# Fitting a nanobody to an AtuA-like ferredoxin-fold protein

How can a binder cover a surface where charged and oily side chains lie close together? Burying hydrocarbon is generally favorable, but taking water away from a charge is costly unless a polar partner replaces it. This site on a bacterial AtuA-like ferredoxin-fold domain-containing protein poses both problems at once.

Target sequence: MKIKLIDIAHGRSGDKGDAANVGIIAYDDAGYDIIKKHLTTERVKEHFKGICFGIIERYELPNLRALNFILNNTLGGGGTVSLKHDAQGKTLAAALLRMEIEV

Starting nanobody: QWQLVESGGGLVQAGGSLRLSCTASGFTFSDYNMGWYRQTAGNEREWVAAIYTGGLIYYADSVKGRFTISRDNAKNTVYLQMNSLKPEDTAVYYCAAYPSRDAAGRDGSRYWGQGTPVTVSS

Predicted structure:
């Protein structure tokens, strides 16, 4: 069954030097198990193709039911970057939450 | 004022079955994701199963294939059918509610019932 990440989690994002960070916080323990198993760095890299040019790191924060991604070479990369945002969101977290995953 | 009331717990022999019910009031049930948790003495509360408003159903690995969660929005009730019960399933079972993305929530948006005890004998 396909679901949208926004249906099981919320997110926040920001920058730190030449990288961006994106936190995805599950609403419950079931959602956390889903994101741990399905929200991989490979899926996130594909989702941000043309935006993130560096290595993506993933960190688990189990006490918060969250994953934190470091998107290297995203905000200070020096190339032309095309971003897709919904009309209400202009953040990388909002963009990631639009991902569909097969559960 | 919201309320979650569990029922259906009891004593059952290993290999047996029980069906738990949790009836909700005081909030728009169809806007809430529902789940079951369980807790043994001296341990953290453990997630068991979840059912989302969009139709997703998801189980902890320890109960997958044996337990079935379902909901009836017309009756404001979530169920847990527990089959092939084992002594390690012995716990107090709690119903939980979480607002979906579209629900108007408050701080501390997770609601809990008072629990229904289940004992599985050898």
């Amino acid at each position: 069954m396909k679901i949208k990440l926004i249906d099981i989690a919320h997110g926040r994002s920001g920058d730190k030097g030449d990288a961006a960070n994106v936190g995805i916080i599950a609403y419950d323990d079931a959602g956390y198990d889903i994101i741990k198993k399905h929200l991989t760095t490979e899926r996130v890299k594909e989702h941000f193709k043309g935006i993130c040019f560096g290595i993506i790191e993933r960190y688990e924060l189990p006490n918060l039911r969250a994953l934190n991604f470091i998107l290297n070479n995203t905000l200070g990369g020096g190339g032309t970057v095309s971003l897709k945002h919904d009309a209400q969101g202009k953040t990388l977290a909002a963009a990631l939450l639009r991902m569909e995953i097969e559960v | 004022q919201w309320q979650l009331v569990e029922s259906g717990g009891g004593l059952v022999q290993a290999g047996g079955s029980l069906r738990l019910s949790c009836t909700a009031s005081g909030f728009t049930f169809s806007d809430y994701n529902m789940g079951w948790y369980r807790q043994t003495a001296g341990n953290e509360r453990e997630w068991v199963a979840a059912i989302y408003t969009g139709g997703l159903i998801y189980y902890a690995d320890s109960v997958k294939g044996r337990f079935t969660i379902s909901r009836d929005n017309a009756k404001n009730t979530v169920y847990l059918q527990m089959n092939s019960l084992k002594p390690e399933d012995t716990a107090v079972y709690y119903c939980a509610a979480y607002p979906s993305r579209d629900a108007a929530g408050r701080d501390g948006s997770r609601y809990w019932g008072q629990g229904t005890p289940v004992t599985v004998s050898s």

All structures and binding outcomes here are computed from models of the two proteins together, not measured. Numbering runs sequentially along each chain and follows no antibody scheme. Each step changes the reference, meaning the best design so far, and is compared with it.

## Step 1

What does Y98→F + S100→G do in the binder's CDR3 loop?

Result: Predicted binding is stronger, and this becomes the reference. Position 98 loses its hydroxyl but still rests against target D28. Serine 100 has no steady contact, while glycine grazes target Y27. Trimming either side chain may ease the fit, but their effects cannot be separated.

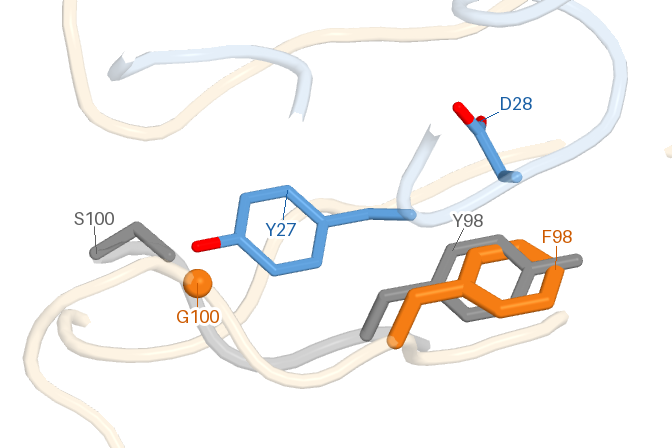
Y98→F + S100→G beside target Y27 and D28, with old side chains gray, new ones orange and target residues blue. Throughout, dashed lines are the polar contacts of just the one model drawn; some don't hold up in repeat predictions, and the text doesn't count them.

## Step 2

How does Y52→T + G100→M, spanning CDR2 and CDR3, fare?

Result: It is a large predicted loss, with no reliable model of the complex. In the reference, binder Y52 lies against target I8 and D28 and hydrogen-bonds to D28 and the G31 backbone. Threonine is probably too short to do this, though methionine may also crowd target Y27.

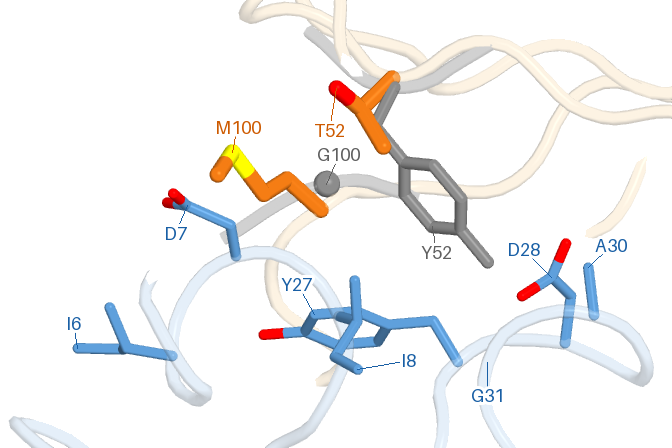
Y52→T + G100→M laid onto the earlier pose, near target I8, Y27, D28 and G31.

## Step 3

What follows from Y58→I in CDR2?

Result: The variant comes out far ahead in the prediction and becomes the reference. Tyrosine contacts target A30, D33, I34 and V103 and hydrogen-bonds to D33, whereas isoleucine keeps only I34. Binder framework residue W47 now hydrogen-bonds to D33, while binder R110 loses a bond to the target Y27 backbone. A compact hydrocarbon may suit I34 and let W47 settle, despite touching less of the target.

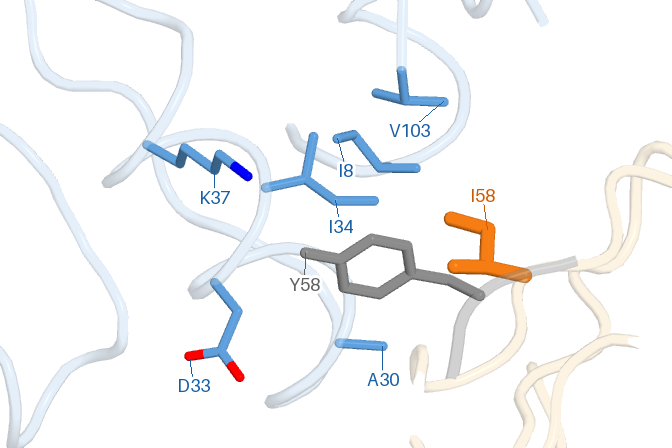
Y58→I among target A30, D33, I34 and V103.

## Step 4

Does F98→H in CDR3 alter the prediction?

Result: Predicted binding is about the same, so F98 stays. Both rings meet target Y27 and D28, although histidine lacks phenylalanine's contact with target R65. A more polar ring of similar size seems acceptable.

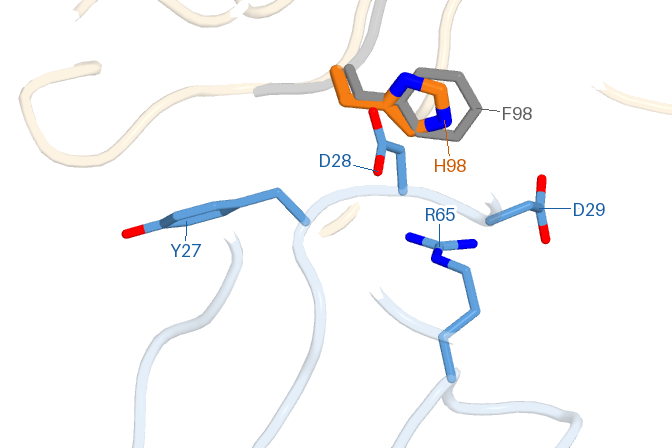
F98→H beside target Y27, D28 and R65.

## Step 5

What happens with R101→L in CDR3?

Result: The prediction is essentially level, and R101 remains. Arginine leans on target I6, while leucine only brushes target H10 and Y27. Neither the positive charge nor the I6 contact appears essential.

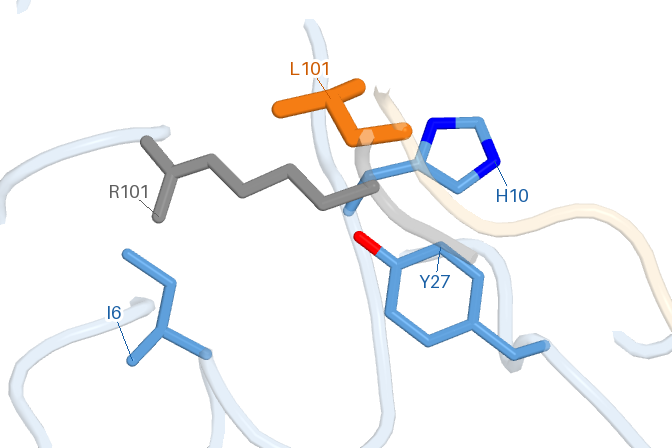
R101→L near target I6, H10 and Y27.

## Step 6

How does CDR3 respond to F98→W + G100→V?

Result: Predicted binding is much weaker, and no dependable pose emerges. Binder F98 fits against target Y27, D28 and R65, with G100 also near Y27. Enlarging both may overcrowd this patch, but neither change can be blamed alone.

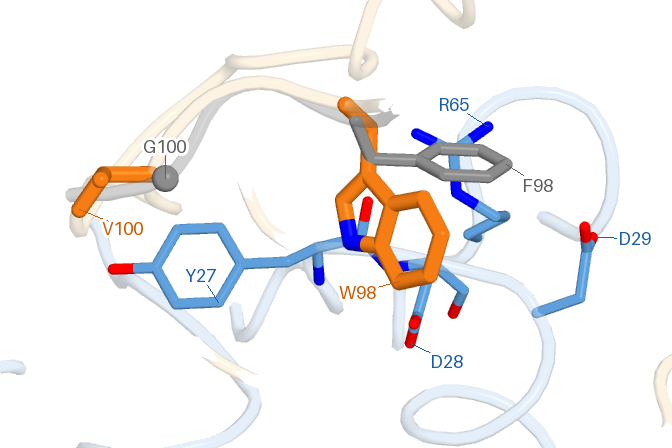
F98→W + G100→V laid onto the earlier pose, beside target Y27, D28 and R65.

## Step 7

What is the effect of Y52→K + G100→L?

Result: This is a far poorer predicted binder, and its placement is uncertain. Lysine could in principle pair with target D28, but it lacks the ring that covers target I8. Leucine also adds bulk near target Y27, so either change may contribute.

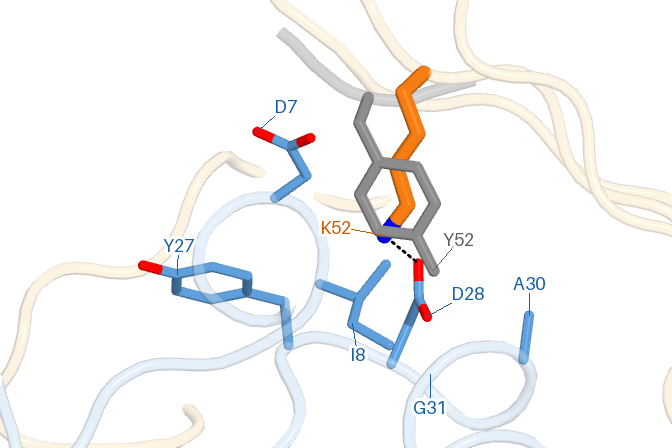
Y52→K near target I8, D28 and G31.

## Step 8

Where does N33→F + I57→L, in CDR1 and CDR2, leave the design?

Result: It comes out behind in the prediction. Phenylalanine turns a glancing contact with target Y27 into a fuller one, and position 57 skims target M1 either way. Binder Y52 and L56 gain contacts with target D7 and M1, respectively. These added contacts do not explain the loss.

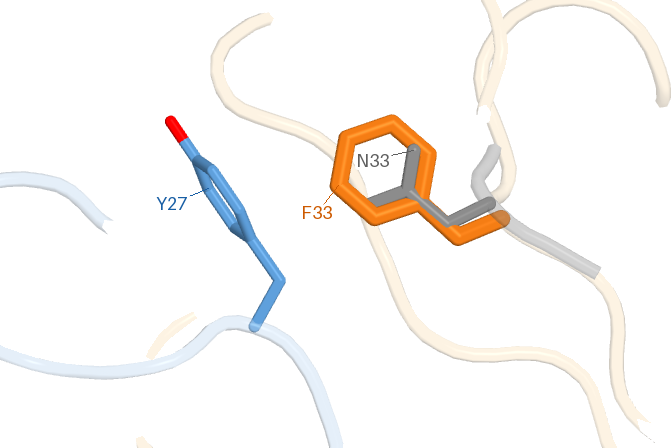
N33→F beside target Y27.

## Step 9

What comes of Y52→R + F98→Y?

Result: A large predicted loss follows, without a trustworthy pose. Arginine may be unable to reproduce tyrosine's fit against target I8, D28 and G31. The restored hydroxyl at binder position 98, near D28, could add to the cost.

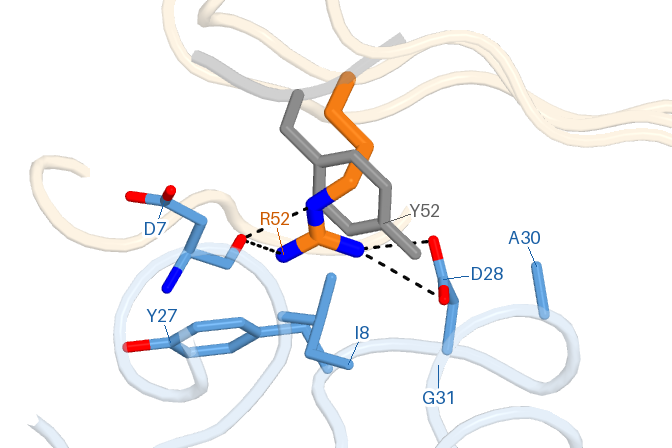
Y52→R near target I8, D28 and G31.

## Step 10

What does G100→Y do by itself?

Result: Predicted binding is weaker, so G100 stays. Tyrosine presses against target Y27, which glycine only grazes, but binder F98 loses its own contact with Y27. The new ring may compete with its neighbor for space.

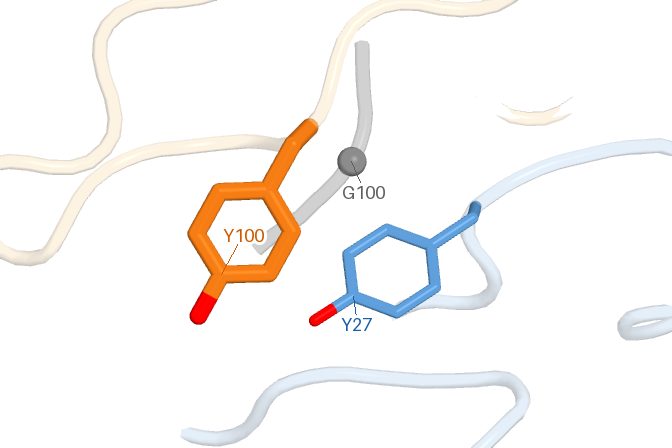
G100→Y beside target Y27.

## Step 11

How does F98→W + R110→Y in CDR3 compare?

Result: It falls far behind in the prediction. Tryptophan hydrogen-bonds to target D28 but gives up target Y27 and R65. Tyrosine 110 removes a positive charge near R65 and makes only faint contacts. Binder Y52 also loses target I8 and its bond to the G31 backbone. The binder seems to shift, and new contacts, including a salt bridge from binder D61 to target K37, apparently fail to compensate.

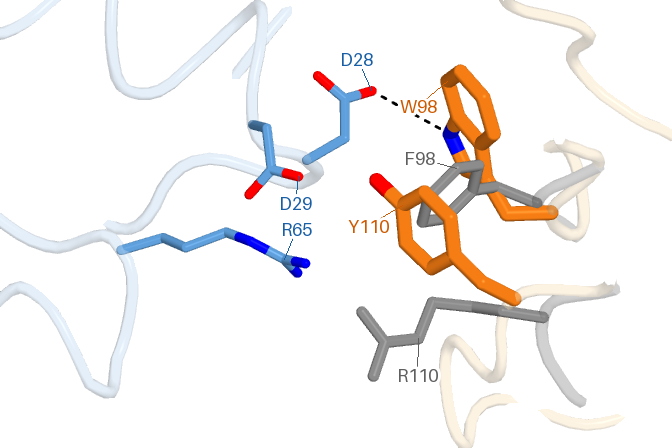
F98→W + R110→Y near target D28, D29 and R65, with the old binder laid onto the new pose.

## Step 12

What happens with A104→L + R110→E in CDR3?

Result: The pair brings a predicted gain and becomes the reference. Leucine reaches target H10, where alanine has no steady contact. Glutamate replaces a like charge near target R65 with a salt bridge. Both added packing and charge pairing are plausible causes, and this step does not separate them.

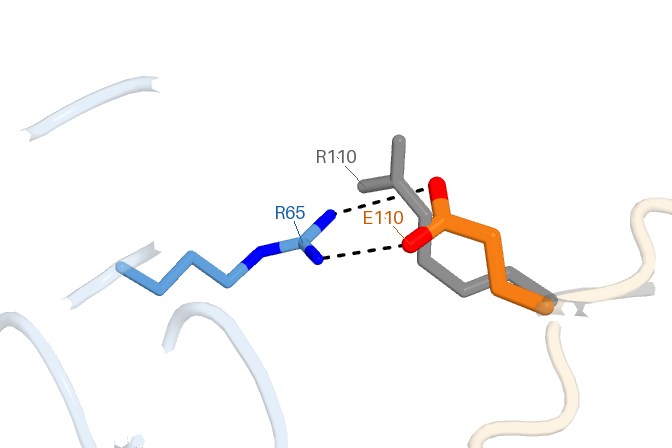
R110→E beside target R65.

## Step 13

How does F98→E fare?

Result: Predicted binding is far weaker, with no reliable pose. Phenylalanine lies against target D28 and R65. Although glutamate might attract R65, it removes the ring and brings negative charge close to D28, probably an unfavorable trade.

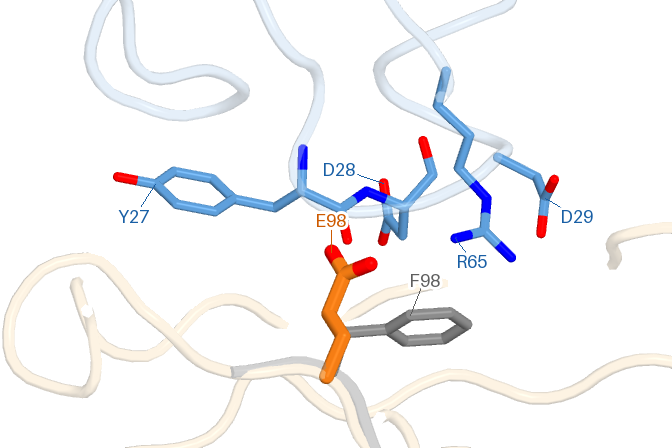
F98→E laid onto the earlier pose, near target D28, D29 and R65.

## Step 14

What does I58→Y + F98→L do?

Result: The variant is a much poorer predicted binder. Tyrosine regains its broad contacts and its hydrogen bond to target D33, while binder W47 loses that bond. Leucine 98 keeps target D28 but misses R65, and binder L104 leaves target H10. Salt bridges form to target K37 and D7, evidently without making up the difference. The loss agrees with step 3, though L98 may share responsibility.

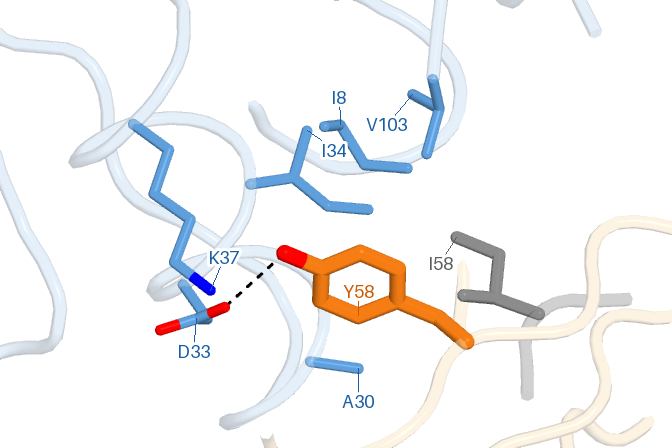
I58→Y among target A30, D33, I34 and V103.

## Step 15

What follows from N33→R + Y52→R?

Result: The predicted loss is large, and the complex cannot be modeled with confidence. Binder N33 only skims target Y27, whereas Y52 supplies both packing and hydrogen bonds. Losing Y52 is the likelier cause, though it is not isolated here.

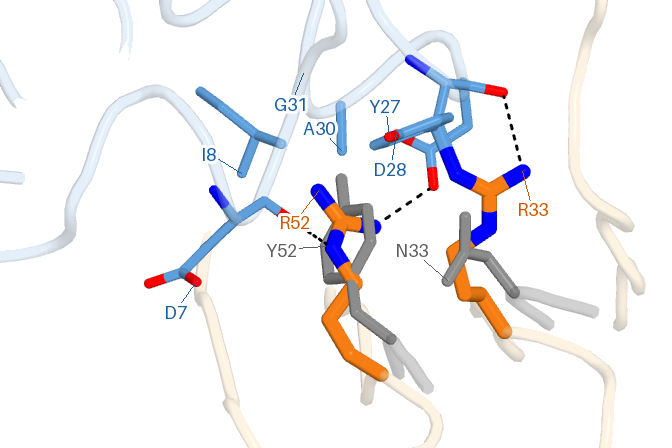
N33→R + Y52→R near target I8, Y27, D28 and G31.

## Step 16

Where does Y52→T + R101→L leave the design?

Result: It lands far behind in the prediction, with no settled pose. Binder R101 has only light contact with target I6 and Y27, and replacing it makes little difference in step 5. That points to the loss of the Y52 ring and its hydrogen bonds.

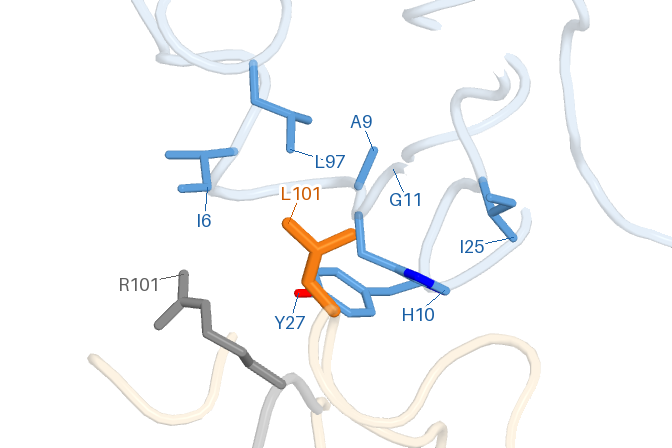
R101→L laid onto the earlier pose, near target I6, H10 and Y27.

## Step 17

What is the effect of Y52→W + F98→E?

Result: Predicted binding is much weaker, and placement is again uncertain. Tryptophan lacks tyrosine's hydroxyl and may fit poorly by target D28 and G31. However, F98→E alone gives a large loss, so this says little about tryptophan.

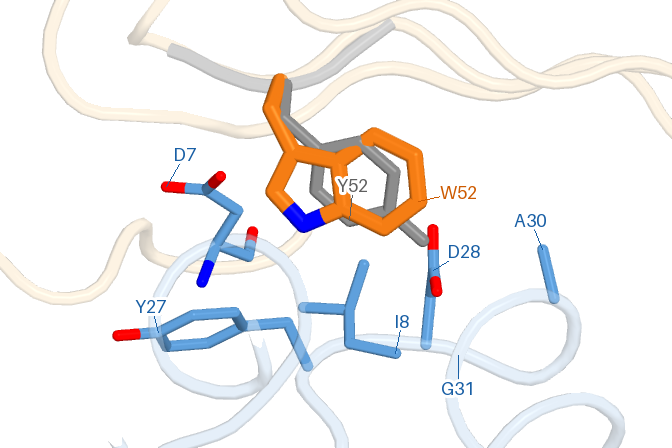
Y52→W laid onto the earlier pose, near target I8, D28 and G31.

## Step 18

How does E110→D compare?

Result: Predicted binding is about unchanged, and E110 stays. Both acids form a salt bridge with target R65, suggesting that the pairing tolerates a shorter side chain.

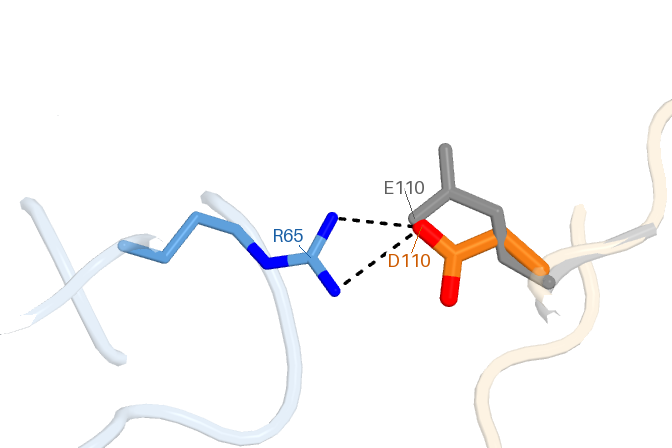
E110→D beside target R65.

## Step 19

What comes of L104→V?

Result: The two are roughly even in the prediction, so L104 remains. Valine keeps the contact with target H10 and adds one with target Y27. Either branched hydrocarbon seems to suit this spot.

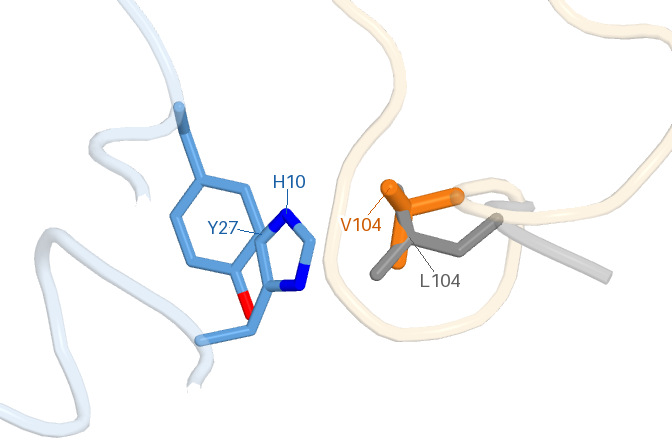
L104→V beside target H10 and Y27.

## The overall best design

The step 12 design is a far better predicted binder than the start, and its interface is modeled with confidence. It carries Y58→I + Y98→F + S100→G + A104→L + R110→E.

Final sequence: QWQLVESGGGLVQAGGSLRLSCTASGFTFSDYNMGWYRQTAGNEREWVAAIYTGGLIIYADSVKGRFTISRDNAKNTVYLQMNSLKPEDTAVYYCAAFPGRDALGRDGSEYWGQGTPVTVSS

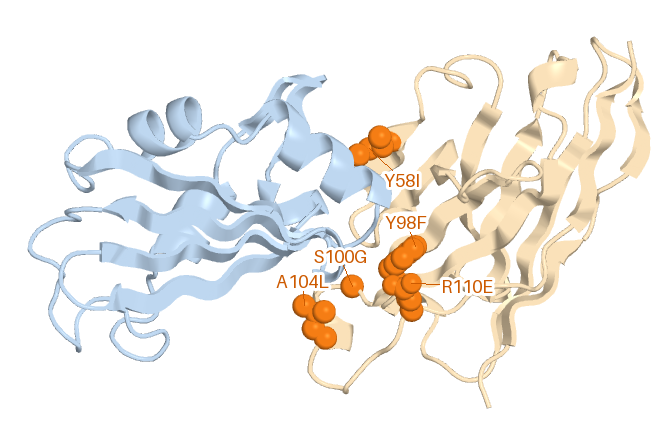
The whole final complex, with the target pale blue, the binder pale orange and side chains that differ from the start as orange spheres.

## What this target wants from a binder

In CDR2, the predictions favor tyrosine at 52, lying against target I8, Y27 and D28 and hydrogen-bonding to D28 and the G31 backbone. Every replacement fares badly, although each comes with a second change. At 58 they favor isoleucine over tyrosine against target I34, the clearest gain from a single change. Binder Y37 and W47 hydrogen-bond to target D29 and D33, respectively, and binder L56 meets target I3, but these positions are never varied.

In CDR3, the predictions favor a modest ring at 98, phenylalanine or histidine, with glycine at 100. They also favor leucine or valine at 104 against target H10, together with an acid at 110 facing target R65. Position 101 accepts arginine or leucine.

They disfavor glutamate at 98 and tyrosine at 100. Paired changes also cast doubt on tryptophan at 98 and other bulky residues at 100. Avoid adding contacts for their own sake: several variants gain them and are still poorer predicted binders.